The target was UPF0225 protein Slit_2346: MKNQVTLCPCGSKKSFSACCAAYLDGSQIAATAEALMRSRYTAYAMLREDYLLATWHASARPASLGLAEDVPTKWLGLEVKRCEQQDADHAIVEFVARYKVGGRAYRLHEVSRFVRETGQWFYLDGDVG

The starting binder was this nanobody, numbered sequentially: EVQLLESGGGLVQPGGSLRLSCAASGRTLSDFYIGWFRQAPGKGREFVATINRSGRKAYYGDSVKGRFTISRDNSKNTAYLQMNSLRAEDTAVYYCAATPLFTFNWFKDKYYDYWGQGTQVTVSS

Co-folded model of the target and the binder:
Amino acid sequence: MKNQVTLCPCGSKKSFSACCAAYLDGSQIAATAEALMRSRYTAYAMLREDYLLATWHASARPASLGLAEDVPTKWLGLEVKRCEQQDADHAIVEFVARYKVGGRAYRLHEVSRFVRETGQWFYLDGDVG
Amino acid sequence: EVQLLESGGGLVQPGGSLRLSCAASGRTLSDFYIGWFRQAPGKGREFVATINRSGRKAYYGDSVKGRFTISRDNSKNTAYLQMNSLRAEDTAVYYCAATPLFTFNWFKDKYYDYWGQGTQVTVSS
Repeated sequence: MKNQVTLCPCGSKKSFSACCAAYLDGSQIAATAEALMRSRYTAYAMLREDYLLATWHASARPASLGLAEDVPTKWLGLEVKRCEQQDADHAIVEFVARYKVGGRAYRLHEVSRFVRETGQWFYLDGDVG
Repeated sequence: EVQLLESGGGLVQPGGSLRLSCAASGRTLSDFYIGWFRQAPGKGREFVATINRSGRKAYYGDSVKGRFTISRDNSKNTAYLQMNSLRAEDTAVYYCAATPLFTFNWFKDKYYDYWGQGTQVTVSS
């Protein structure tokens, strides 16, 4: 009986252990851009900078993010609006993420682009709408 | 909402220095990532620098690394851009920008919600 499971931050309605945990610990590689996007959201929520950098396409990857050194962001939820595979190696994920900073709630609406290289999906960039 | 006002621009010789200020009102800057962008005539807006909310992590555009330093003083509700070793190609209108938004690409201008009116920097002999 699992009445007290921790739900995955990504909003899949699965427990963290049955959802993003395997991606974050490296035992499984995201097979779709949506899975990667959800796992990256969870990584932001859990301050897993290593996962974010490893799944960022090298052409756009920052050297570091400084997540643990910054003022905390409280992530409130993720809603994936659509996913579109444009070809075998390119996809987009449109989402809305909600978060709180300084007691004030905010909303990020982004269409994120993903590219697949050598069988792995990477985050490239996005457009904020 | 926050209002941003840049100051400190002007005319300077090549090799010189200027310090730009970005004073905020309406809300404290401590909740915001702060960025500096610049726009030369006929060009698009170019990322210059950004600093995280705590002030402990800064990122720079390749063309200014080693010459410019972004900083913030949250007690004065002000951010700064120290520009050293200025060159003719640094001539532009410099804009301060702010966002509370945690973004995946903070070096892009479309991720910043609030903008100042800009201050002119001219580097000329």

All structures and binding outcomes described here were computed rather than measured.

With p.Leu101Phe in CDR3, the binder was predicted to bind worse than the starting design, which remained the template. Both side chains lay against target Tyr99 and Leu108, so the ring found no new partner and perhaps fitted less comfortably.

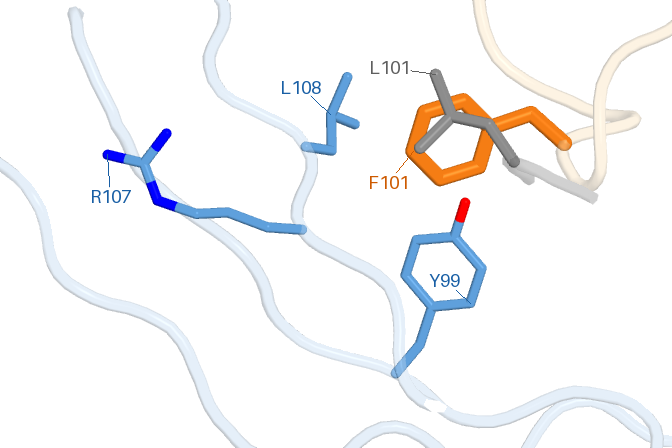
The p.Leu101Phe site, with the old side chain gray, the new one orange, and target Tyr99, Arg107 and Leu108 blue. Only one of the repeated predictions is pictured each time, with dashes for its possible hydrogen bonds; some don't hold up in repeat predictions, and the text doesn't count them.

The modelled interaction of the p.Lys57Gln + p.Asn105Tyr + p.Phe107Trp mutant was far weaker than the template's. Binder Lys57 and Asn105 had hydrogen-bonded to target Ser64 and Tyr123, respectively, while Phe107 grazed target Ala60. The mutant could not be placed reliably, leaving the cause unresolved.

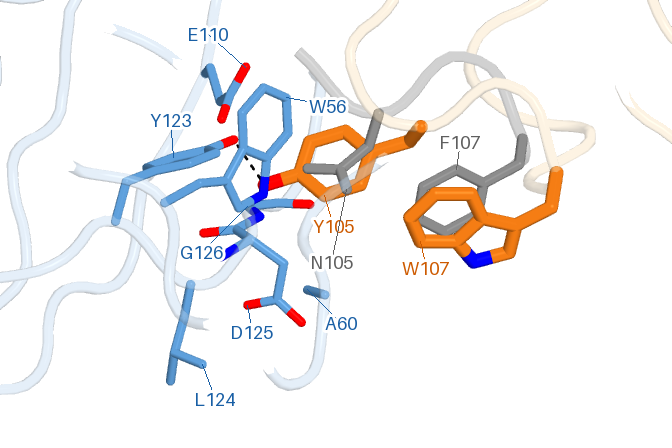
Substitutions p.Asn105Tyr + p.Phe107Trp near target Trp56, Ala60, Tyr123 and Asp125.

The CDR1 mutant p.Tyr33Arg was predicted to bind better and became the template. Tyrosine had hydrogen-bonded to target Asp70, whereas arginine held no lasting contact, so its direct contacts did not explain the gain. A positive charge may have suited this acidic target loop. Elsewhere, binder Lys57 gained contact with target Glu69.

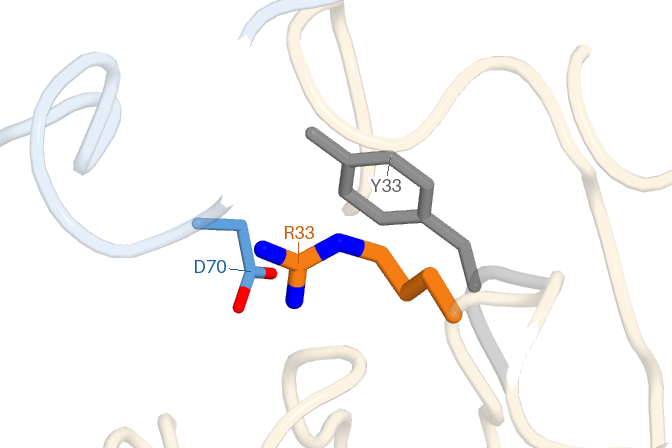
Substitution p.Tyr33Arg beside target Asp70.

In the CDR2 mutant p.Tyr59Ser, predicted recognition of the target was far poorer than in the template. Tyrosine had hydrogen-bonded to target Ser64, but serine, probably too short to reach that loop, made no stable contact. Several CDR3 contacts also shifted.

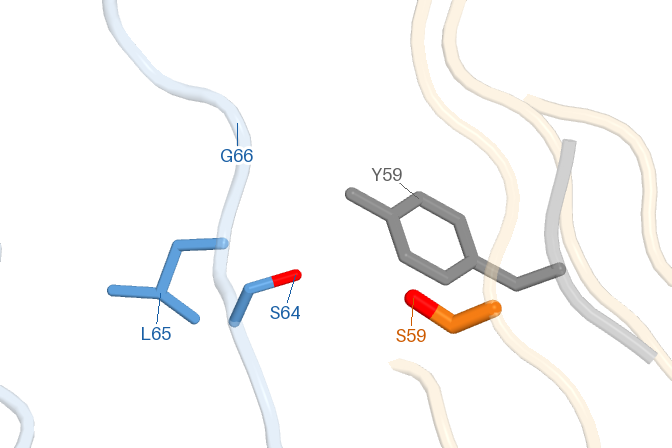
Substitution p.Tyr59Ser beside target Ser64, Leu65 and Gly66.

As for p.Pro100Val in CDR3, computed binding got worse. Both residues rested against target Tyr99, Val101 and Tyr106, so the contacts offered no explanation. Proline's backbone rigidity may have helped in this particular template.

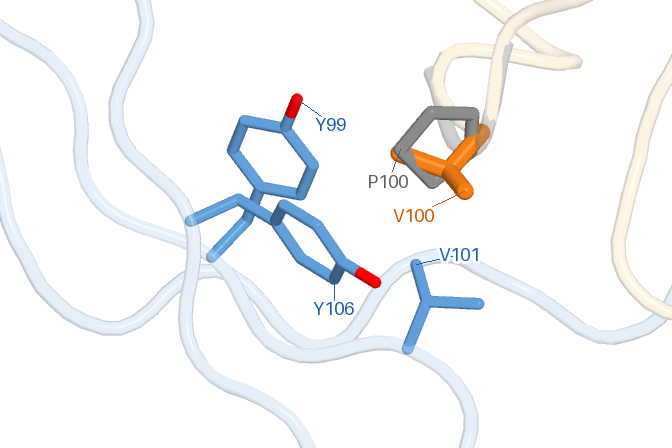
Substitution p.Pro100Val against target Tyr99, Val101 and Tyr106.

When p.Lys57Arg + p.Leu101Gln + p.Asn105Asp + p.Lys110His was introduced, predicted binding was greatly weakened, and no reliable binding arrangement emerged. The original residues had touched, in order, target Glu69; Trp75, Tyr99 and Leu108; Trp56 and Tyr123; and Gly126 and Val128. Putting polar glutamine on a hydrophobic patch was one plausible cost, although it was not tested alone.

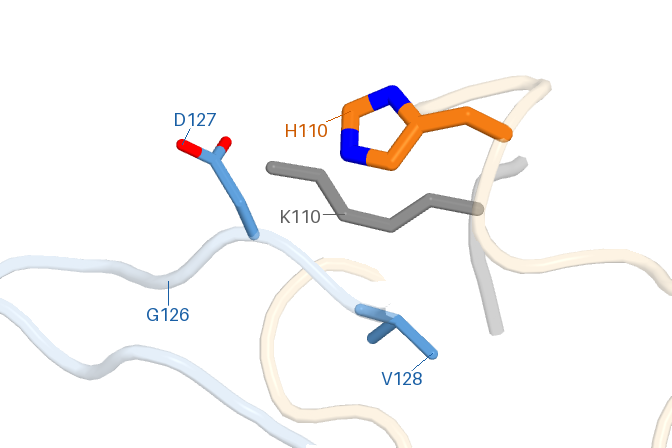
Substitution p.Lys110His near target Gly126, Asp127 and Val128.

With p.Asn52Leu + p.Phe104Gly + p.Asn105Ser in place, the binder was expected to bind better, and all three substitutions entered the template. In CDR2, Asn52 had touched only target Asp70, whereas leucine also covered Gly66 and Glu69. In CDR3, glycine gave up phenylalanine's packing against target Tyr44 and Leu108, and position 105 traded contacts with target Trp56 and Tyr123 for a hydrogen bond to the target's Ala60 backbone. A broader hold on the loop may have outweighed those losses.

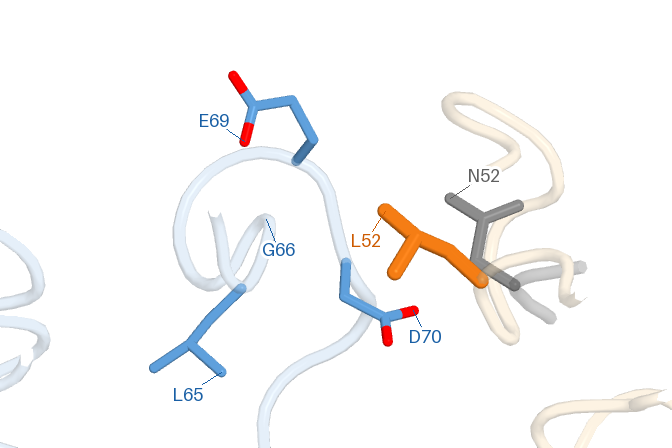
Substitution p.Asn52Leu beside target Gly66, Glu69 and Asp70.

The modelled interaction of the p.Arg53Leu + p.Ser105Gly + p.Trp106Tyr mutant lost strength against the new template. Leu53 kept a backbone hydrogen bond to target Asp70 but lacked arginine's salt bridge to it and hydrogen bonds to target Val71 and Thr73. Binder positions 105 and 106 lost their bonds to the target backbone at Ala60 and Ser64. Any of these polar losses could have contributed.

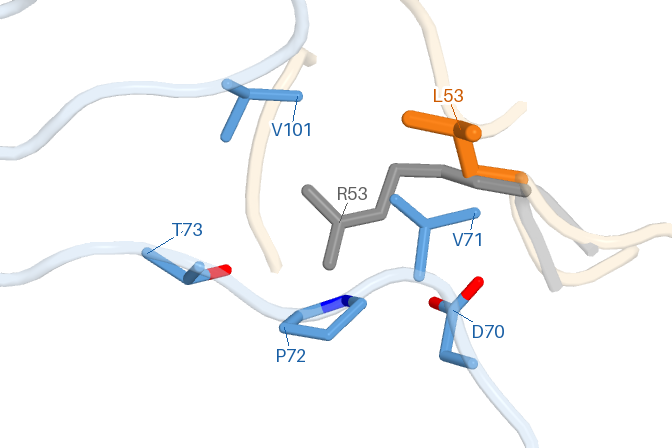
Substitution p.Arg53Leu near target Asp70, Val71 and Thr73.

The p.Phe32Trp + p.Arg33Gly + p.Tyr114Phe mutant was predicted to bind about as well as the template, which was retained. Either ring at binder position 32 only brushed target Tyr106, and neither at 114 engaged the target. Arg33 had merely grazed target Leu65 and Asp70 here, so glycine probably had little to lose.

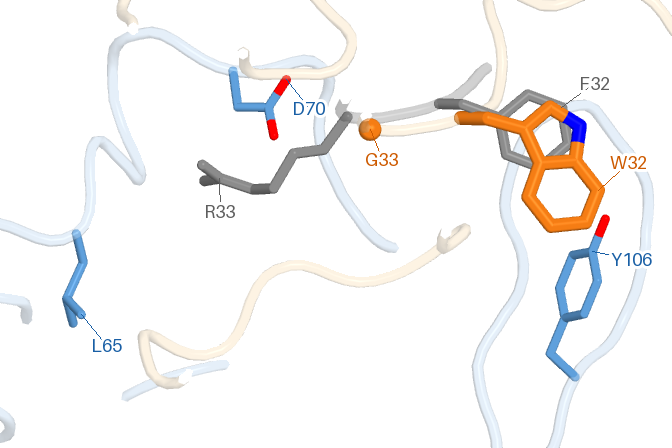
Substitutions p.Phe32Trp + p.Arg33Gly near target Leu65, Asp70 and Tyr106.

In the p.Thr28Ser + p.Arg53Met + p.Pro100Val + p.Lys108Glu mutant, predicted recognition improved, making it the template. Met53 gave up arginine's polar side-chain contacts but kept the backbone bond to target Asp70 and lay against target Val71 and Val101, suitable partners for a flexible nonpolar chain. Binder Arg33 now formed the salt bridge to Asp70, perhaps compensating. Position 28 still had no stable contact, Val100 lost proline's contact with target Tyr99, and Glu108, replacing an unengaged lysine, sat near the like-charged target Asp125. No single substitution could be credited, and p.Pro100Val had been unfavorable alone in an earlier template.

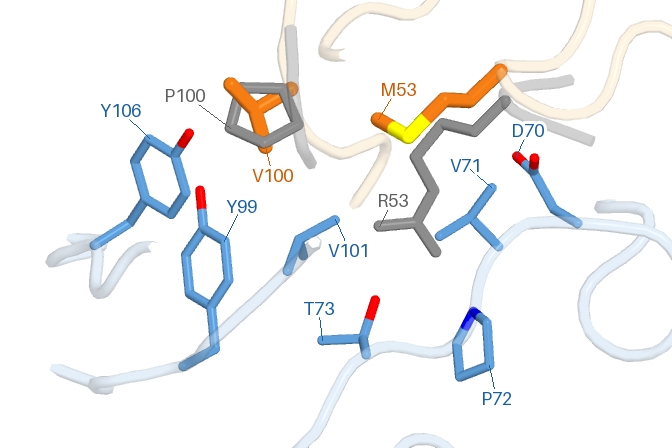
Substitutions p.Arg53Met + p.Pro100Val near target Asp70, Val71, Val101 and Tyr106.

With the reversion p.Leu52Asn, computed binding got much worse. Asparagine hydrogen-bonded to target Glu69 and Asp70 but surrendered leucine's packing against Gly66 and Glu69, and neighboring binder Ser54 lost contacts too. Close packing apparently mattered more here than added hydrogen bonds, which must repay the cost of shedding water.

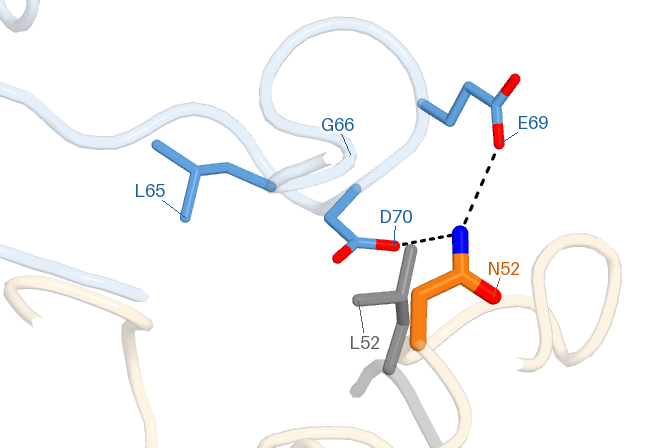
Substitution p.Leu52Asn beside target Gly66, Glu69 and Asp70.

When p.Tyr59Phe was introduced, predicted binding was essentially unchanged, and the template kept tyrosine. Removing the hydroxyl cost hydrogen bonds to target Ser64 and the Gly66 backbone, but the ring rested against target Ser64 and Leu65. Taken with the serine mutant, this suggested that the ring was the important part.

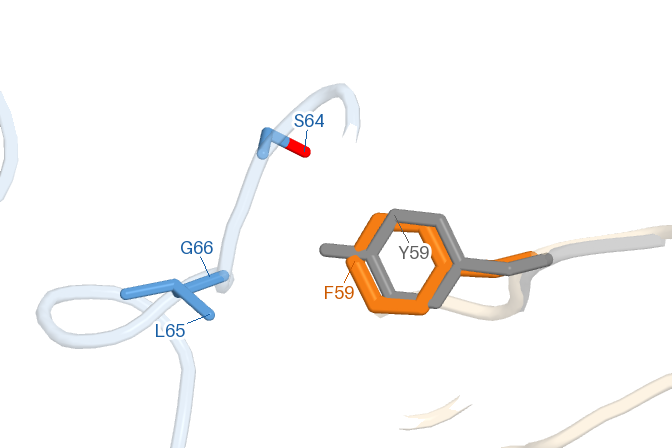
Substitution p.Tyr59Phe beside target Ser64, Leu65 and Gly66.

With p.Ser54Tyr + p.Arg56Lys + p.Tyr59Ala in place, the binder was expected to bind far worse, and its position on the target became uncertain. Ser54 had hydrogen-bonded to target Glu69 and Asp70, Arg56 had leaned on Glu69, and Tyr59 had held target Ser64 and Gly66. Crowding at 54 and losing the ring at 59 were both plausible causes.

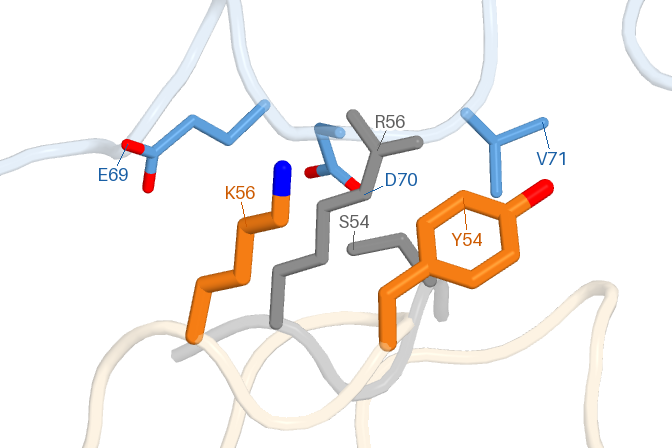
Substitutions p.Ser54Tyr + p.Arg56Lys near target Glu69, Asp70 and Val71.

The modelled interaction of the p.Arg33Asn + p.Leu101Val + p.Phe107Glu + p.Tyr111Arg mutant lost much of the template's strength. Asn33 could not keep the salt bridge to target Asp70, and the shorter binder Val101 reached target Tyr99 but no longer Thr73 or Trp75. Glu107 abandoned phenylalanine's packing against target Ala60, Arg61 and Pro62. Arg111 exchanged contacts with target Gly126 and Val128 for a salt bridge to Glu110 and a hydrogen bond to Tyr123, apparently too little compensation.

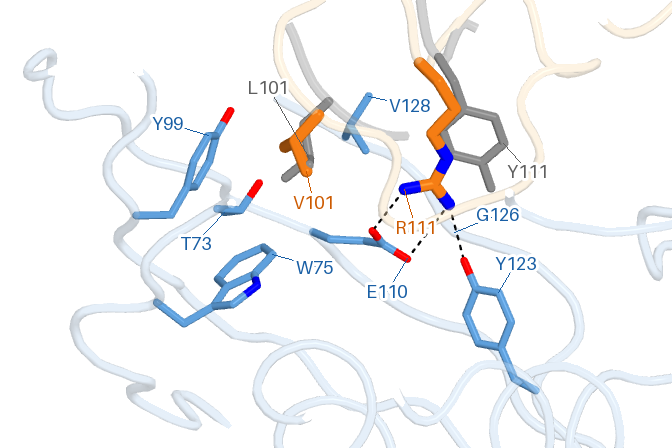
Substitutions p.Leu101Val + p.Tyr111Arg near target Trp75, Tyr99, Glu110 and Tyr123.

The p.Ser54Trp mutant was predicted to bind far worse. Serine had nestled against target Asp70, hydrogen-bonding to it and to the Glu69 backbone. Tryptophan replaced all this with packing against target Val71, suggesting that the site needed a small polar residue.

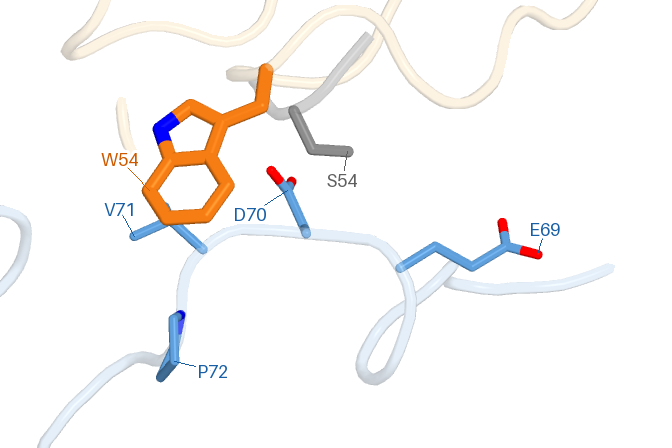
Substitution p.Ser54Trp beside target Glu69, Asp70 and Val71.

In the p.Arg27Asp + p.Thr103Met + p.Trp106Ile mutant, predicted recognition was far poorer. Asp27 turned a like-charge pairing with target Arg104 into a salt bridge, but lost arginine's packing there and its hydrogen bond to target Tyr106. Met103 extended beyond threonine's partner, target Leu108, to Tyr41, Tyr44, Trp75 and Phe95. Ile106 lost tryptophan's hold on target Pro62 and Ser64, and its neighbors released target Ala60. These losses may have outweighed the attractive-looking gains.

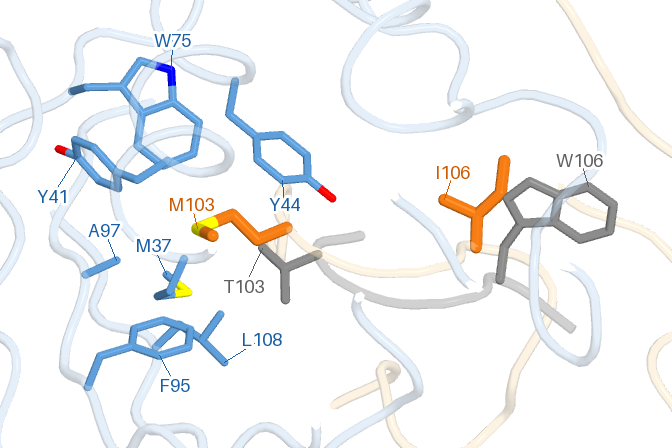
Substitutions p.Thr103Met + p.Trp106Ile with target Tyr41, Tyr44, Trp75, Phe95 and Leu108.

As for p.Arg33Gly alone, computed binding got worse. Glycine removed the salt bridge to target Asp70, and binder Val100 slipped off target Val101. The same substitution had been tolerated within an earlier mutant, probably because that template had no such bridge from Arg33 to lose.

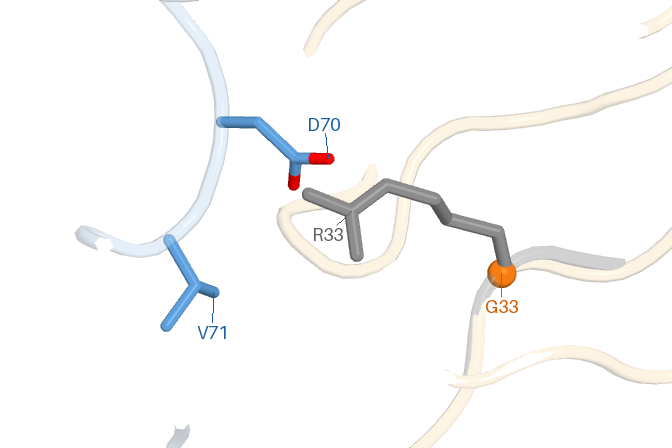
Substitution p.Arg33Gly near target Asp70 and Val71.

The best design therefore carried p.Thr28Ser + p.Tyr33Arg + p.Asn52Leu + p.Arg53Met + p.Pro100Val + p.Phe104Gly + p.Asn105Ser + p.Lys108Glu. It was predicted to bind far better than the start, with a confidently modelled interface. Its sequence was: EVQLLESGGGLVQPGGSLRLSCAASGRSLSDFRIGWFRQAPGKGREFVATILMSGRKAYYGDSVKGRFTISRDNSKNTAYLQMNSLRAEDTAVYYCAATVLFTGSWFEDKYYDYWGQGTQVTVSS

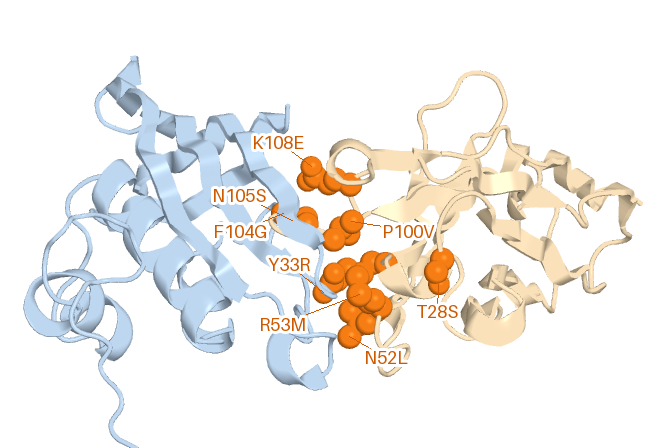
The final complex, with the target pale blue, the binder pale orange and side chains differing from the start as orange spheres.

Overall, the predictions favored a close fit around the target loop from Ser64 to Val71. On the binder, that meant arginine at 33 to pair with target Asp70, leucine at 52 for packing, a small hydrogen-bonding residue at 54 and an aromatic ring at 59, with methionine accommodated at 53. In CDR3, they favored leucine at 101 against target Trp75 and Tyr99. Support for binder Trp106 and Phe107 around target Pro62, and for binder Arg27 and Tyr111, was less direct, coming from contacts and combined mutants. The predictions argued against bulk at 54, a short side chain at 59, asparagine at 52, phenylalanine at 101 and removing an established salt bridge at 33. New hydrogen bonds or charge pairs did not reliably make up for lost packing.